# Side-chain replacements in a minibinder for an N-acetyltransferase domain

The target is an N-acetyltransferase domain-containing protein, possibly just one domain of it. Its binding site combines strands, helices and loops, with both hydrophobic and charged side chains.

Target sequence: MVHIQKITPEMKEAIQDFMCENWGSSMMVSRGRVHQLEELPGFIALINNRIVGIVTYKVIENICEIVSLNSFEEGKGIGTKLVDCVLQVAKENECKKVWLITTNDNMNALRFYQKRNFMMTNLYIDAVKEARKIKKEIPFIGYDNIAISHEIQLEYIFSRINGQ

Starting 72-residue minibinder: SRERRRLFREILEEIAKDPELMELLKELMGMEPEELRELIREFAGSEKAVEEGFDMFIEFSHVAWQQFRSYV

Backbone model:
């Protein structure tokens, strides 16, 4: 059974320990900005008290960004549940939209978010070259052997064009 | 393969415990493809082995990238 919990200050060290044990960095880069994941609000997904997914977000001036989304277990709708939690938070904070950045090679993310009513709003050609200056481990060749070159912005917009 | 990806995750977990190895991994992941092939060639006995080593490292780096991602 998948259990979703809001990240609390008491969980911060456990999440940081989990990240240190599984990789050496919690730094995320988005549009040239740096985020430390352990300092962000979010949700974790648990199965038998094991973390199987995490989402982090940031709300600034009624705009919400999904900063990271990780799911370590396939076929259980974990990513969907986590994104839905962020959408609910954004709605409660009266955010105009929820946005994120993915890359041109990540077809699964493009499919996943568009199926969930996110739409592509911007293409930042060659933006990954600049991101590599900040985070050098970003590979040149990505999913399906597609070169990782461009940032793609996707947005979930709560209001409809006629006046929500 | 499935079994190879599991082994890669185990290796990555051990590398993550060592900051020096983690930095080396990050440097290798960010290498341009031809630089990486040249590095592999120093150890390989054939051009076939270079390409097999390159493909294996690309697969390993994709497993690592899933954890290091700057992007959603």
């Amino acid at each position: 059974m998948v259990h979703i919990q809001k990240i609390t200050p008491e969980m911060k060290e456990a999440i940081q320990d989990f990240m240190c044990e599984n990789w050496g960095s919690s730094m995320m880069v988005s549009r040239g900005r740096v985020h430390q994941l352990e300092e962000l609000p979010g949700f974790i997904a648990l199965i038998n008290n094991r973390i199987v997914g995490i989402v982090t977000y940031k709300v600034i001036e009624n705009i919400c960004e999904i900063v990271s989304l990780n799911s370590f277990e396939e076929g259980k709708g974990i990513g969907t549940k986590l994104v839905d939690c962020v959408l609910q938070v954004a709605k409660e904070n009266e955010c105009k939209k929820v946005w994120l950045i993915t890359t041109n090679d990540n077809m699964n993310a493009l499919r996943f978010y568009q199926k969930r009513n996110f739409m592509m709003t911007n293409l930042y050609i060659d933006a990954v070259k600049e991101a590599r200056k900040i985070k050098k481990e970003i590979p040149f060749i990505g999913y399906d052997n597609i070169a990782i070159s461009h940032e793609i912005q996707l947005e979930y917009i709560f209001s409809r064009i006629n006046g929500q | 393969s499935r079994e190879r990806r599991r082994l890669f995750r185990e290796i990555l977990e051990e590398i993550a415990k060592d900051p020096e190895l983690m930095e080396l991994l990050k440097e290798l992941m960010g290498m341009e493809p031809e630089e990486l092939r040249e590095l592999i060639r120093e150890f390989a006995g054939s051009e076939k082995a270079v390409e097999e080593g390159f493909d294996m490292f690309i697969e390993f780096s994709h497993v690592a990238w899933q954890q290091f991602r700057s992007y959603v």

Initially, the binder's tail lies against the target strand around Ile101, while its helices meet target Trp23 and the loop from Lys135 to Tyr143. Each variant is compared with the parent, the best design so far. All structures and outcomes are computed rather than measured, with each effect judged from a modelled interface.

## Glutamate 13 to histidine, proline 33 to methionine

Does this variant match, exceed or fall short of the parent's binding?

Prediction: It falls short.

Binder Glu13 only grazes the target, whereas Pro33, in helix 3, rests on target Phe140 and Ile141. Losing proline's rigid ring may matter, but the variant cannot be placed reliably.

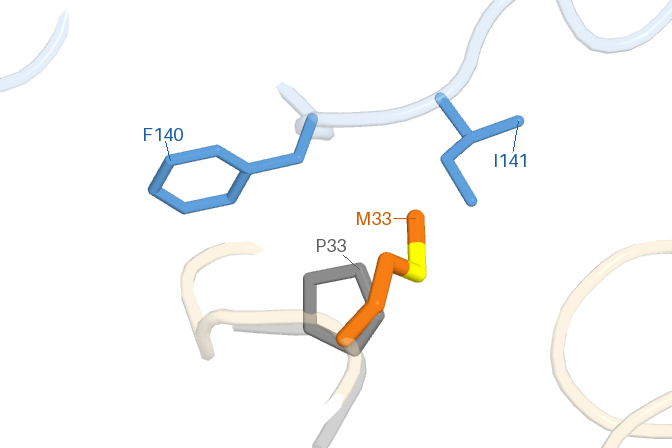
Proline 33 to methionine, overlaid on the parent's pose by target Phe140 and Ile141, with the old side chain gray, the new one orange and target residues blue. Only one of the repeated predictions is pictured each time, with dashes for its possible hydrogen bonds; only those that persist from model to model count as bonds in the text.

## Lysine 26 to leucine, glutamine 67 to lysine

How do these replacements alter the interaction?

Prediction: They diminish it.

In the parent, Lys26 meets target Glu137 and Gln67 meets target Trp23. Removing a positive charge beside glutamate could hurt, though the new contacts are too uncertain to tell.

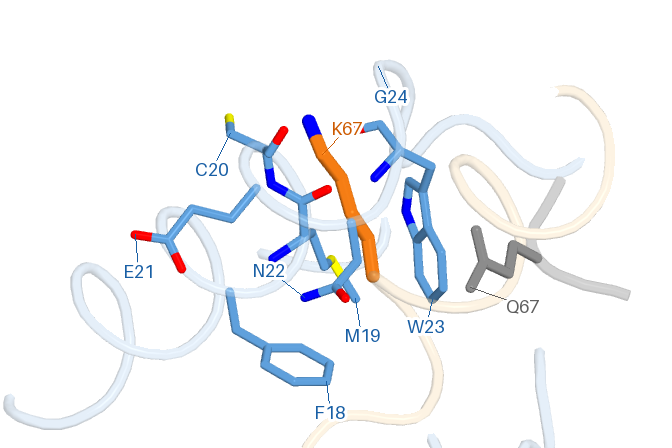
Glutamine 67 to lysine, overlaid on the parent's pose near target Asn22 and Trp23.

## Methionine 29 to phenylalanine, glutamate 32 to leucine

Is binding stronger or weaker?

Prediction: Weaker.

Binder Met29 and Glu32 lie against target Glu137 and Phe140, respectively. The more hydrophobic pair yields no dependable pose, leaving the cause unclear.

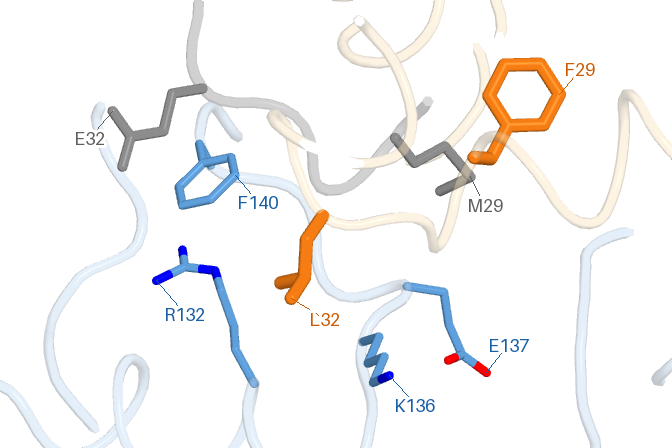
Methionine 29 to phenylalanine and glutamate 32 to leucine, with target Glu137 and Phe140.

## Glutamine 67 to methionine, arginine 69 to glycine

Does this variant retain the parent's binding?

Prediction: It roughly retains it.

Binder Met67 only brushes target Trp23, and Gly69 gives up arginine's hydrogen bond to target Tyr143. Hydrogen bonds to target Lys135 also go, perhaps offset by binder Trp65 settling against target Lys135 and Glu137. The parent stays.

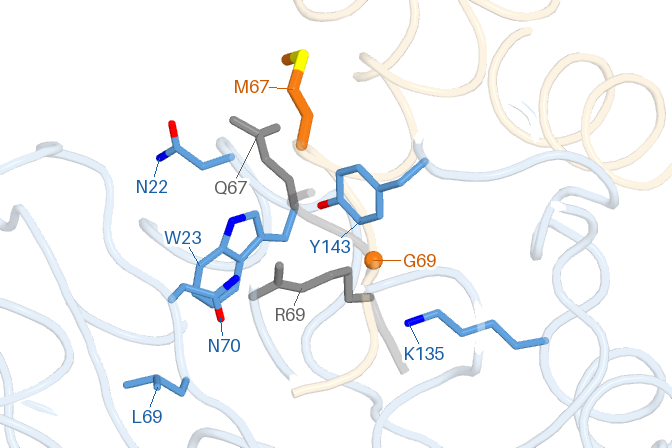
Glutamine 67 to methionine and arginine 69 to glycine, with target Trp23, Lys135 and Tyr143.

## Phenylalanine 54 to aspartate, phenylalanine 68 to histidine

What happens to the interaction?

Prediction: It weakens.

Binder Phe54 covers target Ile141, and binder Phe68 touches target Trp23 and Glu137. Polar replacements probably suit the hydrophobic partners less well, although no trustworthy pose emerges.

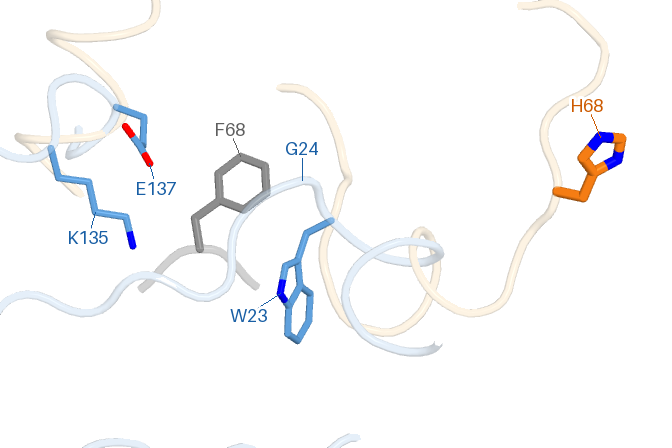
Phenylalanine 68 to histidine, overlaid on the parent's pose by target Trp23, Lys135 and Glu137.

## Lysine 26 to glutamate, tryptophan 65 to leucine

Stronger or weaker than the parent?

Prediction: Weaker.

Binder Glu26 could repel target Glu137, and leucine offers less surface than tryptophan to target Ile138 and Pro139. Without a reliable pose, both ideas remain conjecture.

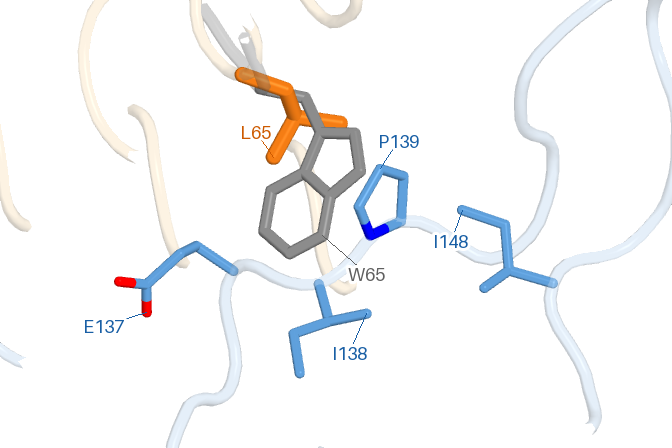
Tryptophan 65 to leucine, overlaid on the parent's pose by target Ile138 and Pro139.

## Histidine 62 to asparagine, arginine 69 to glycine

Does binding match, exceed or trail the parent's?

Prediction: It exceeds it.

In binder helix 4, Asn62 keeps histidine's hydrogen bond to the backbone of target Gly142, while Gly69, in the tail, again loses the bond to target Tyr143. These contacts do not explain the gain. Both replacements carry forward.

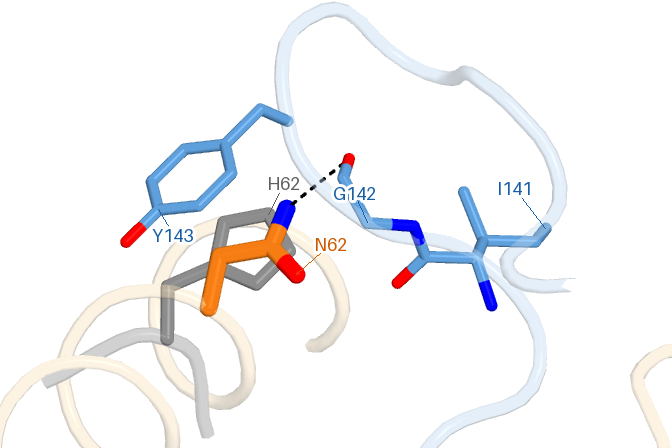
Histidine 62 to asparagine, with target Ile141, Gly142 and Tyr143.

## Glutamine 67 to alanine, phenylalanine 68 to tyrosine

How does this pair affect the interaction?

Prediction: It stays about the same.

Binder Ala67 makes a backbone hydrogen bond to target Asn70. Binder Tyr68 preserves the aromatic contact with target Trp23 and also reaches target Phe72. The additions bring no clear benefit, and neither replacement is kept.

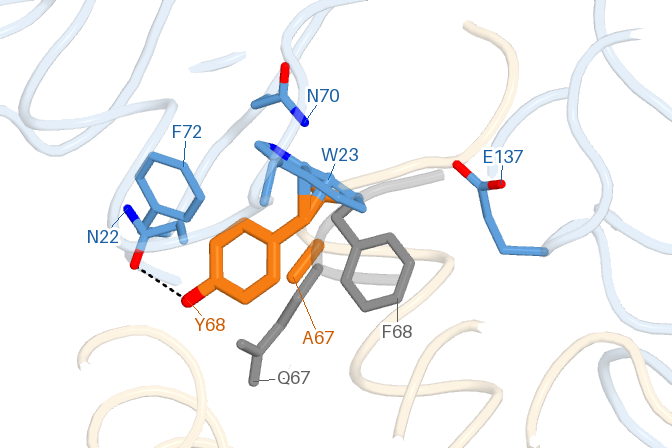
Glutamine 67 to alanine and phenylalanine 68 to tyrosine, with target Trp23, Asn70 and Phe72.

## Glutamate 32 to tryptophan, glutamine 67 to valine

Does binding get stronger or weaker?

Prediction: Weaker.

Binder Trp32 leans on target Phe140 as glutamate does. Binder Val67 touches target Trp23 and bonds through its backbone to target Asn70. The contacts show no obvious penalty, though valine's branched shape may suit helix 4 poorly.

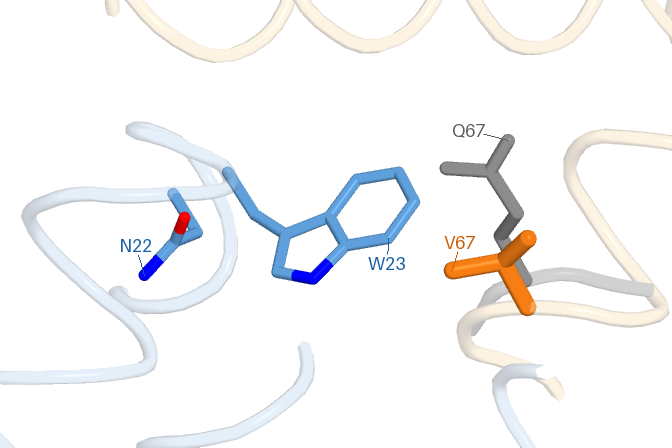
Glutamine 67 to valine, with target Asn22 and Trp23.

## Glutamate 32 to proline, tryptophan 65 to glutamine

Is the parent's binding retained, exceeded or reduced?

Prediction: Roughly retained.

Binder Pro32 still meets target Phe140. Binder Gln65 keeps target Pro139 but loses Glu137 and Ile138, the latter now touched by binder Ser70. A large ring at position 65 thus seems dispensable. The parent is unchanged.

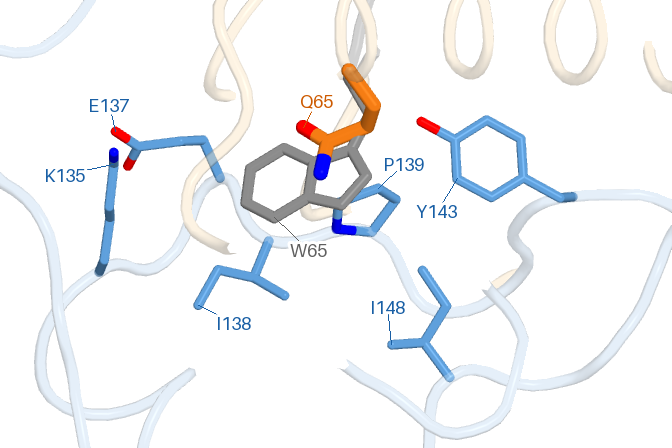
Tryptophan 65 to glutamine, with target Glu137, Ile138 and Pro139.

## Proline 33 to tyrosine, tyrosine 71 to lysine

How does the interaction respond?

Prediction: It is greatly diminished.

Binder Tyr71 lies along target Ile101, Thr102 and Thr103 and hydrogen-bonds to target Glu151. Lysine lacks that pairing of flat ring and hydroxyl. However, binder Pro33 changes too, and the variant has no convincing placement, so neither replacement can be singled out.

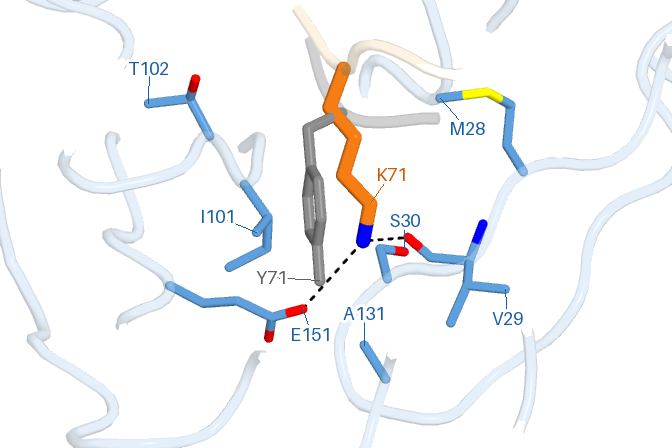
Tyrosine 71 to lysine, with target Ile101, Thr102 and Glu151.

## Tryptophan 65 to arginine, glutamine 67 to methionine

Which word fits this variant's binding, stronger or weaker?

Prediction: Stronger, by a large margin.

Where tryptophan rests on the target loop around Pro139, binder Arg65 adds a salt bridge to target Asp105 and a hydrogen bond to target Thr103. Its long stem and charged tip seem to suit this mixed surface. Binder Met67 meets target Phe72 and the pose shifts, so arginine may not deserve all the credit. Both replacements carry forward.

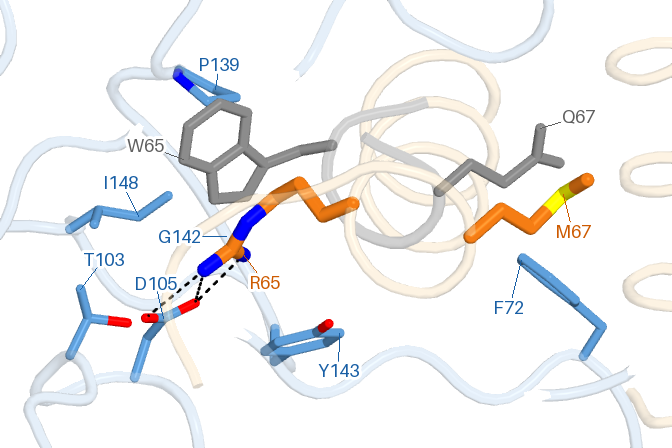
Tryptophan 65 to arginine and glutamine 67 to methionine, with target Phe72, Thr103, Asp105 and Pro139.

## Glutamate 13 to arginine, glutamine 66 to glutamate

Does this variant equal, exceed or fall short of the parent's binding?

Prediction: It exceeds it.

Binder position 13, previously without a steady partner, now hydrogen-bonds to the backbone of target Phe72. Binder Glu66 stays against target Tyr143, adding a hydrogen bond to it and a backbone bond to target Ser71. These may outweigh bonds lost elsewhere. Both replacements join the parent.

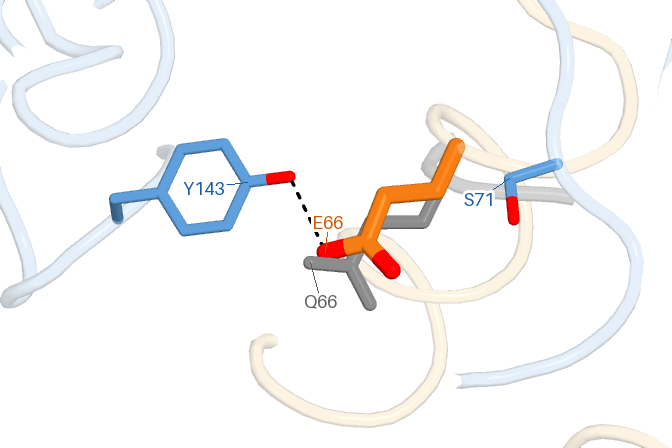
Glutamine 66 to glutamate, with target Ser71 and Tyr143.

## Lysine 26 to glutamine, alanine 64 to asparagine

What do these replacements do to the interaction?

Prediction: They diminish it sharply.

Binder Gln26 still touches target Glu137, and binder position 64 has no lasting contact either way. Yet the pose shifts: binder Arg5 and Arg9 lose their salt bridges to target Glu74, and binder Arg13 its bond to target Phe72. The damage may be indirect.

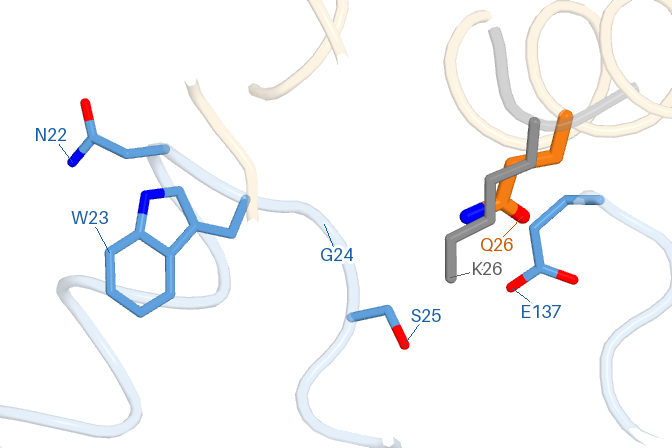
Lysine 26 to glutamine, with target Trp23 and Glu137.

## Arginine 9 to glycine, serine 61 to valine

Is the result stronger or weaker binding?

Prediction: Much weaker.

Binder Arg9 lies across target Phe72, Glu73 and Glu74, pairing with the last. Glycine loses this hold and may loosen helix 1, whose Arg5 and Arg13 also lose their bonds as the pose moves. Binder Val61 sits more snugly than serine on target Pro139, apparently without compensating.

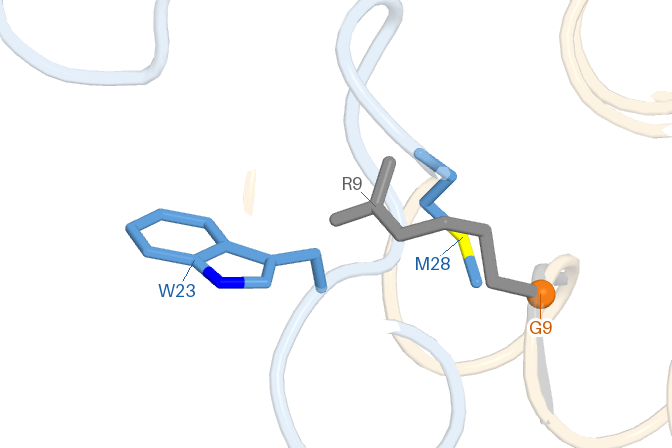
Arginine 9 to glycine, with the parent overlaid on the new pose near target Trp23 and Met28.

## Methionine 22 to lysine, arginine 65 to tyrosine

How is the interaction altered?

Prediction: It is greatly weakened.

Binder Tyr65 touches target Ile138 and Pro139 but lacks arginine's bonds to target Thr103 and Asp105, a plausible cost. Binder Lys22 gains contact with target Trp23, while binder Arg5 and Arg13 lose their bonds to target Glu74 and Phe72, which may also contribute.

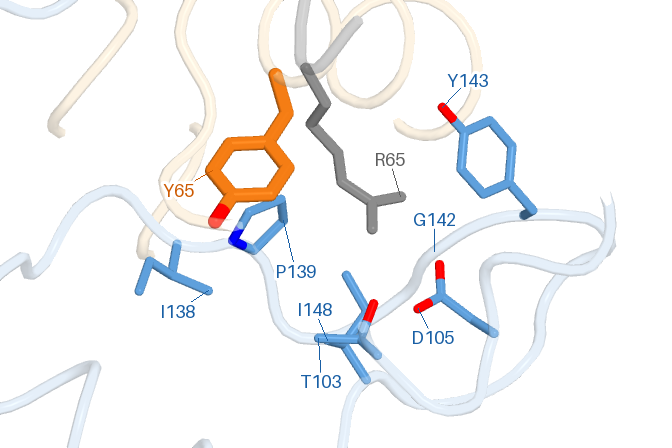
Arginine 65 to tyrosine, with target Thr103, Asp105, Ile138 and Pro139.

## What this target wants from a binder

The best design carries Arg13, Asn62, Arg65, Glu66, Met67 and Gly69. Its interface is confidently modelled, and its predicted binding is far better than the start's.

Its sequence: SRERRRLFREILREIAKDPELMELLKELMGMEPEELRELIREFAGSEKAVEEGFDMFIEFSNVAREMFGSYV

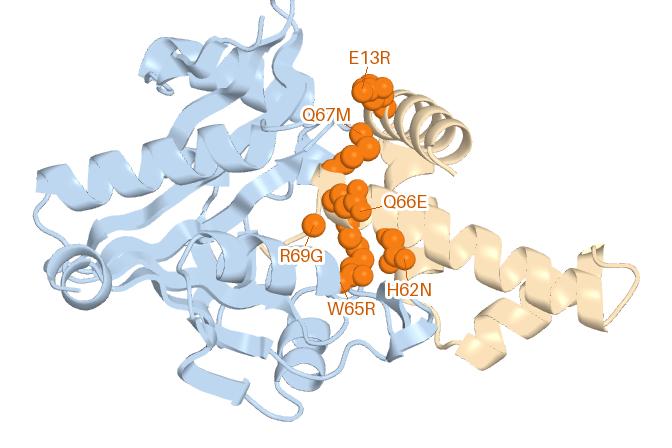
The final complex, with the target pale blue, the binder pale orange and side chains that differ from the start as orange spheres.

The predictions favor long, positive side chains facing the target's acids: binder Arg65 at target Asp105, and binder Arg5 and Arg9 at target Glu74. They also favor hydrogen-bonding groups, with binder Arg13 reaching the backbone of target Phe72, and binder Asn62 and Glu66 engaging target Tyr143.

Hydrophobic contacts complete the modelled interface. Binder Pro33 sits on target Phe140 and Ile141, Met67 on target Phe72, and an aromatic ring at position 68 on target Trp23. In the tail, Tyr71 and Val72 hold the target strand around Ile101.

The predictions discourage stripping the charge from binder positions 9, 26 or 65, replacing Pro33, or putting small polar or charged residues in place of Phe54, Phe68 or Tyr71. Because every replacement comes paired with another, each of these preferences remains an inference.